User: What surface of thioredoxin does this nanobody cover?

Target: MIDVKDANFDAEVIAKSKTVPVLVDFWAAWCGPCRMLGPVLEKLETDFAGKFILAKVNVDENMAVASKYAIMSIPNVKLFRNGEIIDQFVGALAEEAVKKFLSKHL

Starting nanobody: QVQLVESGGGMVQPGGSLRLSCAASGFTFSDYWMSWVRRAPGKGPEWVSVISAIGKNTSYADSVEGRFTISRDNAKNTLYLQMNSLKPEDTALYYCARNKGFFYLTFDYWGQGTQVTVSS

Predicted starting complex, target first:
């Protein structure tokens, strides 16, 4: 799991997604559902054994990235491959729903 | 019943200063990015500045950067815009706007606006 900032988003997400899918979690500390989803994503990163990398972007600290992707609500999760968003979801999902989402692409 | 009420506009000479205020009610102010947007005579709306929900990060349009400062007081549910070194092209109706989501250019509520006029 990587905490990603405006300054390194291109390197840690866009460029890295050319070699391994990057799952980006857009969140904020004041967001209750975000705090529920975060541990689920970290667990699944471990369970998938390097088949994807989890990157977390705090929208309150990283306004340029959040604005670039027009984040409408949080938690907002986007899966990047080859620099492109290949799938996404909004809201805190249960582990099994997130696992199903990831298995579609990995 | 989201309400945003702007105040602090007026007439100033070029080079002068004004401080705008926006009183917010009807929503959890500290959960939202907030912006100032202006509409000059005969023009469409122009985004001026945005501030993050907890107030630690800001961004500005190139035309105002270095001259304007956005701030907020979440305890008072109030948004501010300090405008220095005012120019005639800053003449506009200034709106306090609540951002829809977490990006600079989309708003779901705004007030009636407060007029700023910069002229000799």
């Amino acid at each position: 799991m990587i905490d990603v900032k405006d300054a390194n988003f291109d390197a840690e997400v866009i460029a890295k997604s050319k070699t391994v899918p990057v799952l980006v979690d857009f969140w904020a500390a004041w967001c209750g559902p975000c705090r529920m989803l975060g541990p689920v994503l970290e667990k699944l990163e471990t369970d998938f054994a390097g088949k994807f990398i989890l990157a977390k972007v705090n929208v309150d600290e990283n306004m340029a990235v959040a604005s670039k992707y027009a984040i409408m609500s949080i938690p907002n999760v986007k899966l990047f491959r080859n620099g492109e968003i290949i799938d996404q979801f909004v809201g805190a999902l249960a582990e099994e729903a997130v696992k199903k989402f990831l298995s579609k692409h990995l | 019943q989201v309400q945003l009420v702007e105040s602090g506009g007026g007439m100033v000479q070029p080079g002068g200063s004004l401080r705008l205020s926006c009183a917010a009610s009807g929503f959890t102010f500290s959960d939202y990015w907030m912006s100032w947007v202006r509409r000059a005579p005969g023009k469409g709306p122009e985004w001026v500045s945005v501030i993050s929900a907890i107030g630690k990060n800001t961004s500005y349009a190139d035309s105002v950067e270095g001259r304007f400062t956005i701030s907020r007081d979440n305890a008072k549910n109030t948004l501010y815009l300090q405008m220095n070194s005012l120019k005639p092209e800053d003449t506009a109706l200034y709106y306090c706007a609540r951002n829809k989501g977490f990006f600079y250019l989309t708003f779901d509520y705004w007030g009636q606006g407060t007029q700023v006029t910069v002229s000799s």

Model: It covers a short helix bearing the target's Met63, Ala66 and Ser67, plus neighbouring loops that present Trp30, Val59, Asp60 and Ala70 through Ile74. All three binding loops, CDR1 to CDR3, take part. Numbering is sequential along each chain and follows no antibody scheme. Every structure and shift in binding here is computed, not measured.

User: What does Lys100→Leu do in the binder's CDR3?

Model: It is predicted to be severely damaging. Lysine rests against the target's Met72, whereas the leucine mutant has no reliable placement. Leucine usually suits methionine, so lysine's reach or charge may matter.

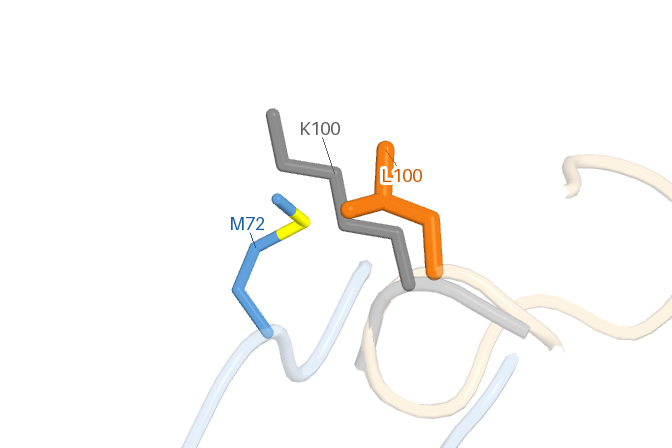
Lys100→Leu, with the old side chain gray, the new one orange and the target's Met72 blue. The close-ups each come from a single predicted structure, whose polar contacts are dashed; the text follows the consensus of the predictions, so the two can differ.

User: And Ile54→Arg in CDR2?

Model: Heavy damage is predicted. The backbone of Ile54 hydrogen-bonds to the target's Asp60. Arginine could in principle pair with that acid, yet no convincing complex emerges.

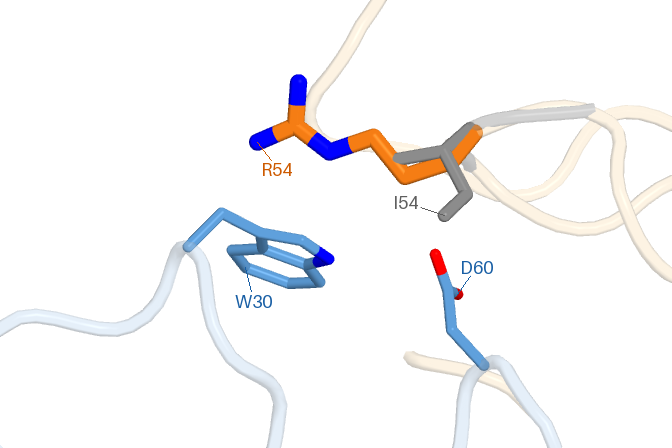
Ile54→Arg, laid onto the earlier pose, near the target's Trp30 and Asp60.

User: How does Val50→Ile fare?

Model: This CDR2 change is predicted to be very damaging. Valine touches the target's Met63, and with isoleucine the docking becomes uncertain, perhaps because there is no room for another carbon.

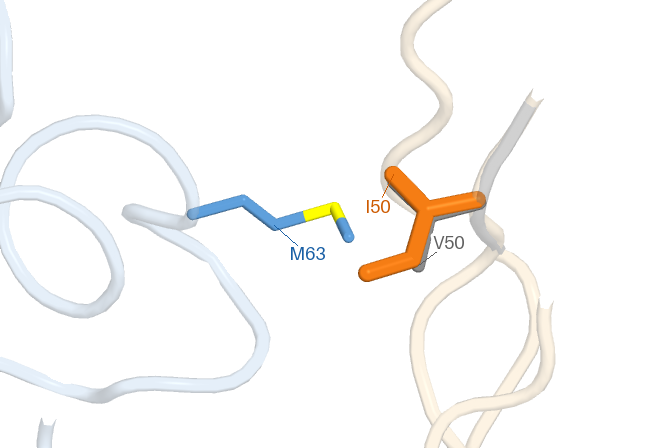
Val50→Ile, superimposed on the earlier pose, beside the target's Met63.

User: What about Ile54→Asn?

Model: It is predicted to be damaging, though less so than arginine, and the starting design stays ahead. The mutant cannot be placed with confidence. Since the original bond to the target's Asp60 uses the backbone, isoleucine may help indirectly by shaping the loop.

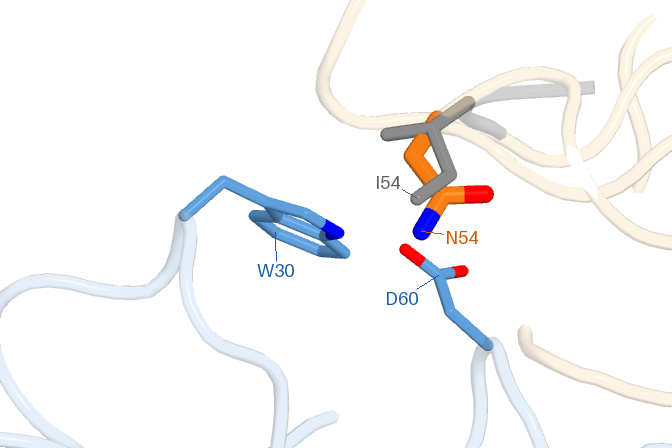
Ile54→Asn with the target's Trp30 and Asp60.

User: What happens with Asp31→His in CDR1?

Model: The change is predicted to be advantageous, making this the best design so far. Both residues lie against the target's Trp30, but a histidine ring plausibly suits that aromatic surface better than a negative charge does.

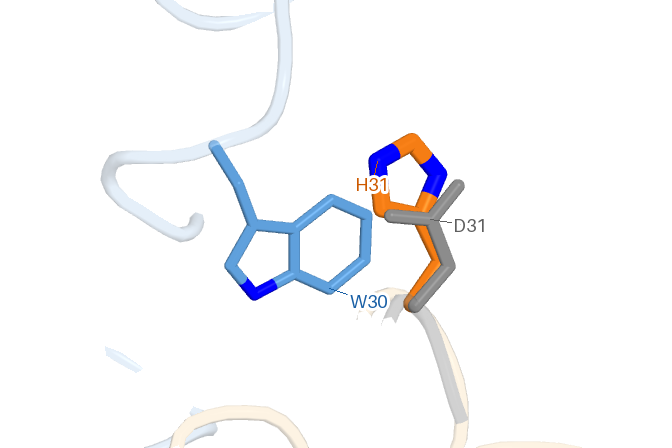
Asp31→His beside the target's Trp30.

User: With His31 kept, what does Phe102→Met do?

Model: It is predicted to be highly damaging. This CDR3 phenylalanine nestles among the target's Trp30, Val59, Ile71, Ser73 and Ile74, with backbone hydrogen bonds to Ser67 and Ile71. Methionine yields no dependable arrangement, suggesting that hydrophobicity alone is not enough.

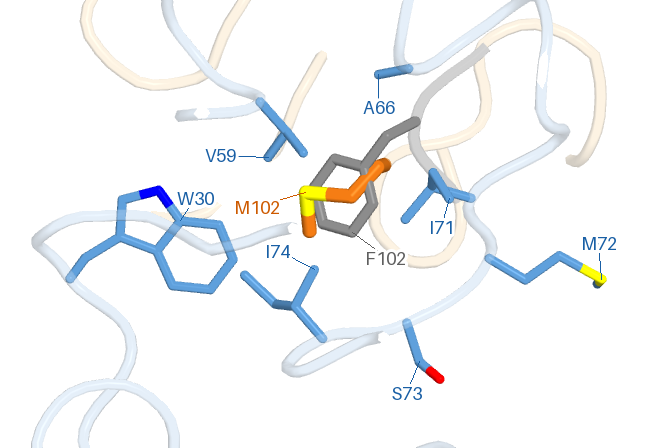
Phe102→Met amid the target's Trp30, Val59, Ile71 and Ile74.

User: And next door, Phe103→Arg?

Model: This one is predicted to be advantageous and joins His31 in the best design so far. Phenylalanine contacts the target's Ser67, Ala70 and Met72. Arginine keeps the latter two, while the binder's Tyr104 gains contact with the target's Ala64 and a hydrogen bond to its backbone. Arginine's flexible stem may preserve packing while letting its neighbour settle.

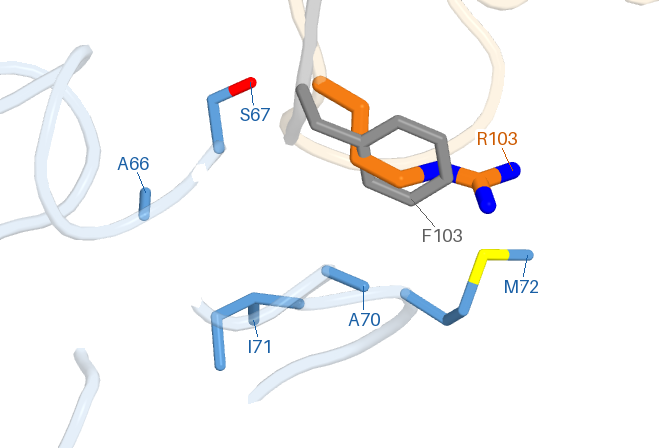
Phe103→Arg alongside the target's Ser67, Ala70 and Met72.

User: What about Phe102→Arg?

Model: Severe damage is predicted. The ring's broad contact, from the target's Trp30 across to Ile74, gives way to an unresolved binding mode. Burying a charge in this largely nonpolar spot is probably costly.

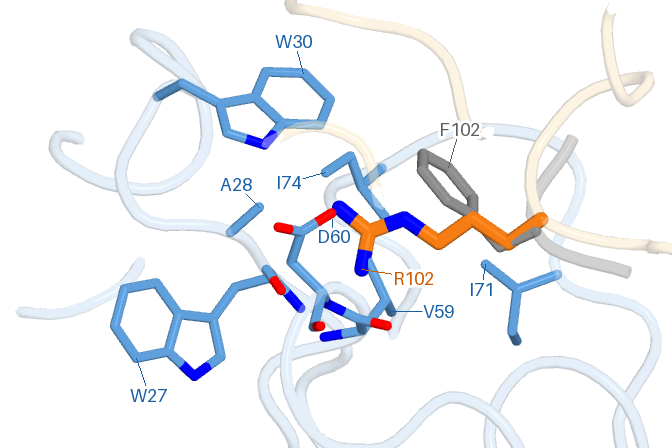
Phe102→Arg, laid onto the earlier pose, among the target's Trp30, Val59, Asp60 and Ile74.

User: How does Phe102→Val compare with the best design so far?

Model: It too is predicted to be very damaging, with no trustworthy complex. Valine is nonpolar but likely too short to bridge the target's Trp30 and Ile71 as the ring does.

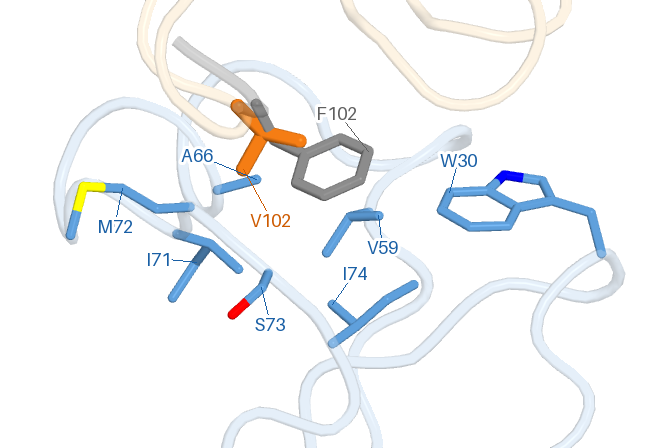
Phe102→Val with the target's Trp30, Val59, Ile71 and Ile74.

User: What does Ser52→Arg do in CDR2?

Model: The mutant is predicted to be badly damaged. Serine sits against the target's Asp60 and Met63, while arginine leaves the nanobody's position in doubt, possibly by crowding a close fit.

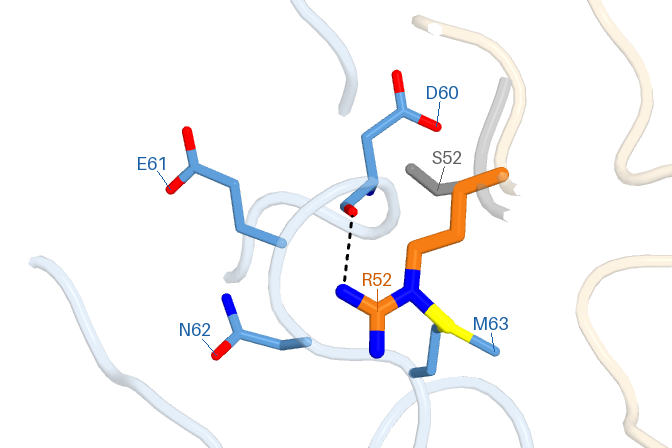
Ser52→Arg near the target's Asp60, Glu61 and Met63.

User: And Tyr104→Pro in CDR3?

Model: It is predicted to be strongly damaging. Tyrosine lies along the target's Met63, Ala64 and Ser67, hydrogen-bonding to the latter two. Proline only grazes Ser67, and the binder's Ser52 also loses touch with the target's Met63. Losing both the ring and the backbone NH probably loosens the hold on the helix.

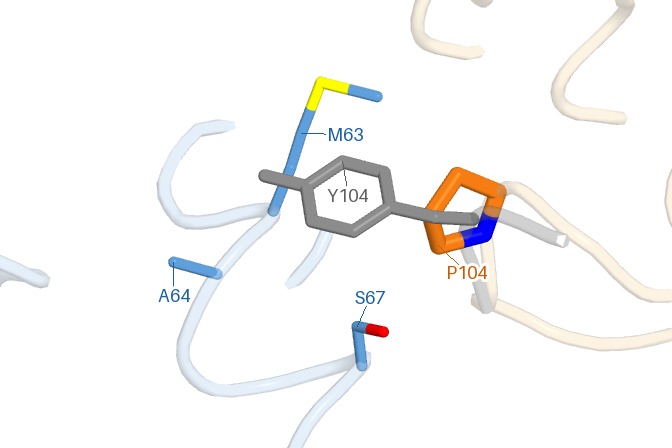
Tyr104→Pro beside the target's Met63, Ala64 and Ser67.

User: How about Ser52→Thr?

Model: This change is predicted to be damaging. Threonine retains contact with the target's Asp60 and Met63, but the binder's Ile54 trades its backbone hydrogen bond to Asp60 for simple contact. The target's Glu61 gains a salt bridge with the binder's Lys56, and the binder's Asn57 swaps packing against that glutamate for a bond to its backbone. These mixed shifts do not clearly explain the result.

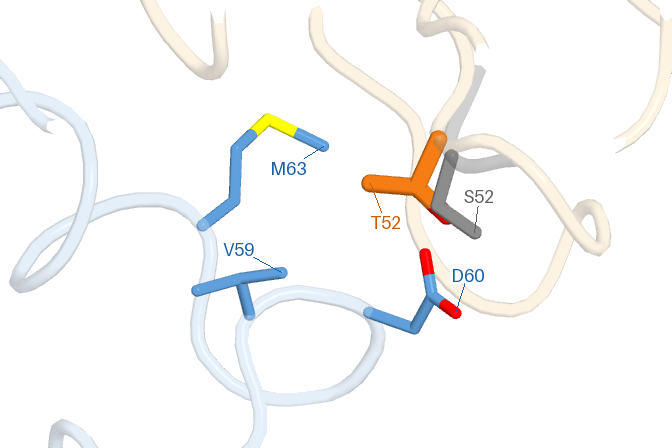
Ser52→Thr with the target's Val59, Asp60 and Met63.

User: What comes of Lys100→Pro?

Model: The prediction is that it is severely damaging. Lysine leans on the target's Met72, which proline scarcely reaches. As with leucine, the long charged side chain is gone, and proline may also strain CDR3.

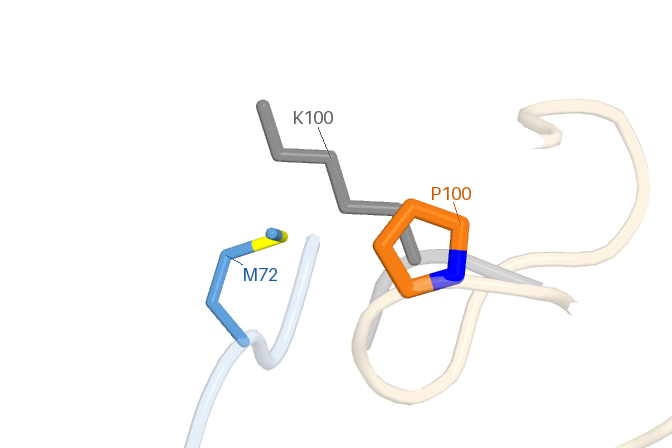
Lys100→Pro near the target's Met72.

User: And Trp33→Ile in CDR1?

Model: Major damage is predicted. Tryptophan covers the target's Met63 and Ala66, and the mutant finds no well-defined fit. Isoleucine presumably cannot replace so broad a surface.

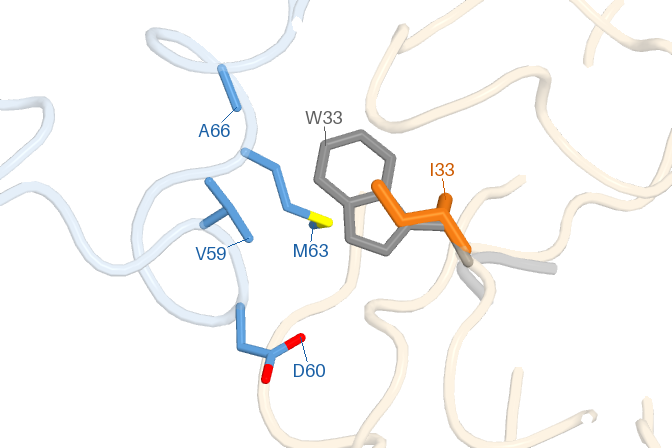
Trp33→Ile with the target's Asp60, Met63 and Ala66.

User: What does Arg103→Tyr do?

Model: It is predicted to be damaging, so arginine stays. Tyrosine touches the target's Ser67 instead of Ala70 and Met72, and the binder's Tyr104 loses its packing against the target's Ala64. Like phenylalanine, this ring may hinder its neighbour.

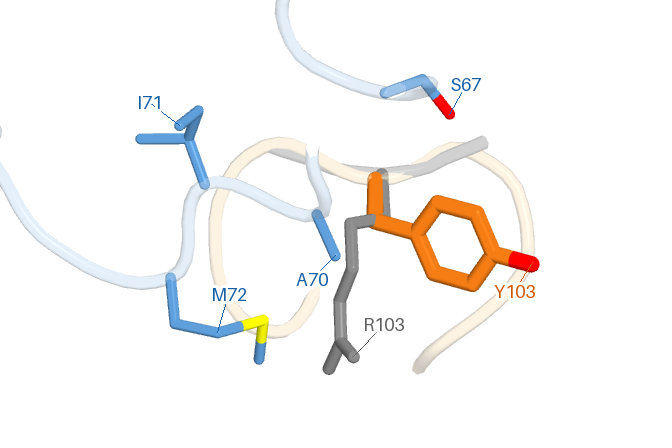
Arg103→Tyr alongside the target's Ser67, Ala70 and Met72.

User: How does Val50→Phe turn out?

Model: It is predicted to be highly damaging. Valine's contact with the target's Met63 gives way to an uncertain placement, as with isoleucine, again suggesting limited space.

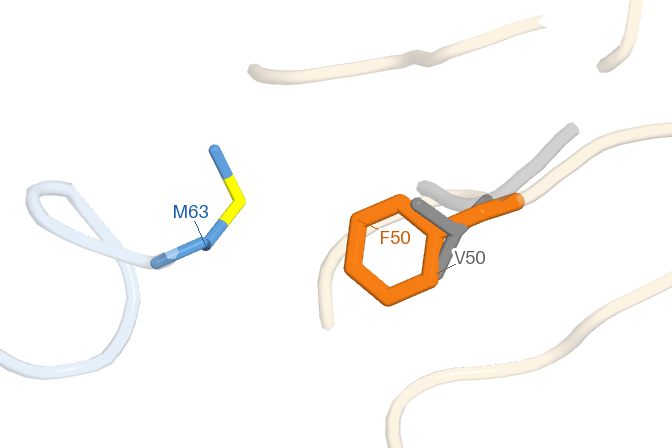
Val50→Phe beside the target's Met63.

User: What about Phe102→Lys?

Model: Heavy damage is predicted, with no credible docking. Lysine, like methionine, arginine and valine, lacks the aromatic ring that seems to fit between the target's Trp30 and the Ile71 loop.

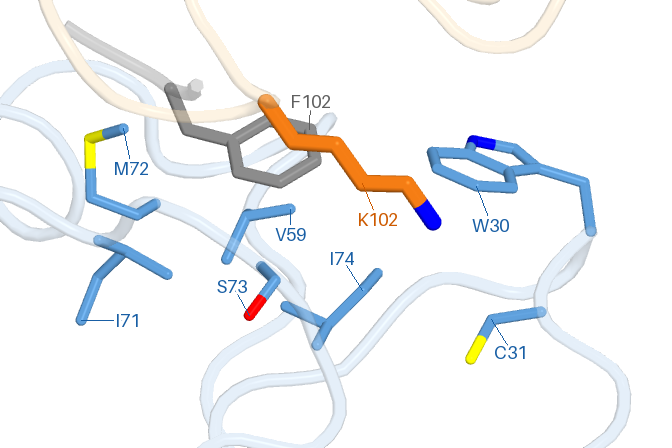
Phe102→Lys, overlaid on the earlier pose, among the target's Trp30, Val59, Ile71 and Ile74.

User: And Asn57→Gly in CDR2?

Model: It is predicted to be advantageous and is kept. Asparagine hydrogen-bonds to the backbone of the target's Asp60 and touches Glu61 and Met63, whereas glycine bonds to Asp60 backbone to backbone. The binder's Ser52 gains a hydrogen bond to that same backbone, while its Ile54 exchanges a backbone bond to Asp60 for packing. Glycine's small size and flexibility may let the loop sit closer.

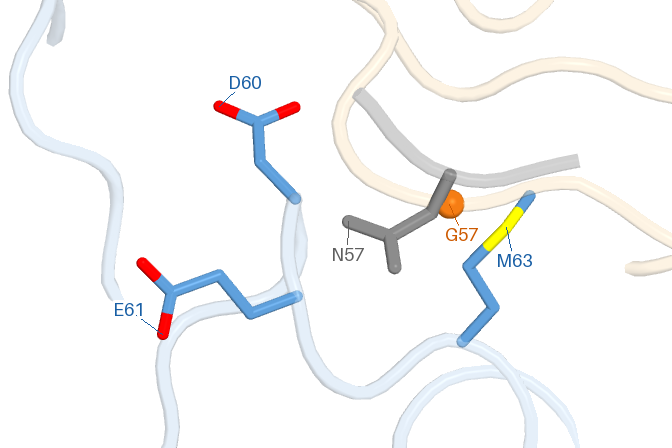
Asn57→Gly with the target's Asp60, Glu61 and Met63.

User: Which design is best overall?

Model: The one combining Asp31→His, Phe103→Arg and Asn57→Gly. It is predicted to be far better than the start, and its interface is modelled with confidence.

Final nanobody: QVQLVESGGGMVQPGGSLRLSCAASGFTFSHYWMSWVRRAPGKGPEWVSVISAIGKGTSYADSVEGRFTISRDNAKNTLYLQMNSLKPEDTALYYCARNKGFRYLTFDYWGQGTQVTVSS

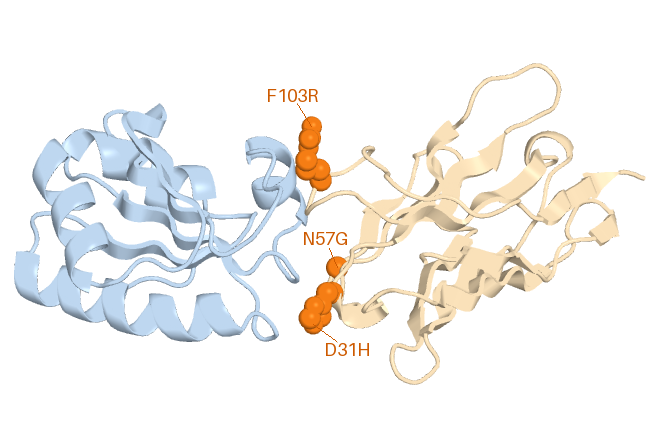
The final complex, with the target pale blue, the binder pale orange and the side chains that differ from the start as orange spheres.

User: What does this target want from a binder?

Model: The predictions favor an aromatic core on the binder, with Phe102 between the target's Trp30 and Ile71 loop, and Trp33 and Tyr104 on the helix around the target's Met63. They also favor compact side chains in CDR2, with Val50 against that methionine and Ser52 and Gly57 bonding to the backbone of the target's Asp60, flanked by the binder's Ile54. Around this core, they prefer His31 against the target's Trp30, and the long, basic Lys100 and Arg103 against the target's Met72.

On the binder, they argue against enlarging positions 50 or 52, putting arginine or asparagine at 54, shortening Lys100, returning a ring to 103, or giving up the rings at 33, 102 and 104.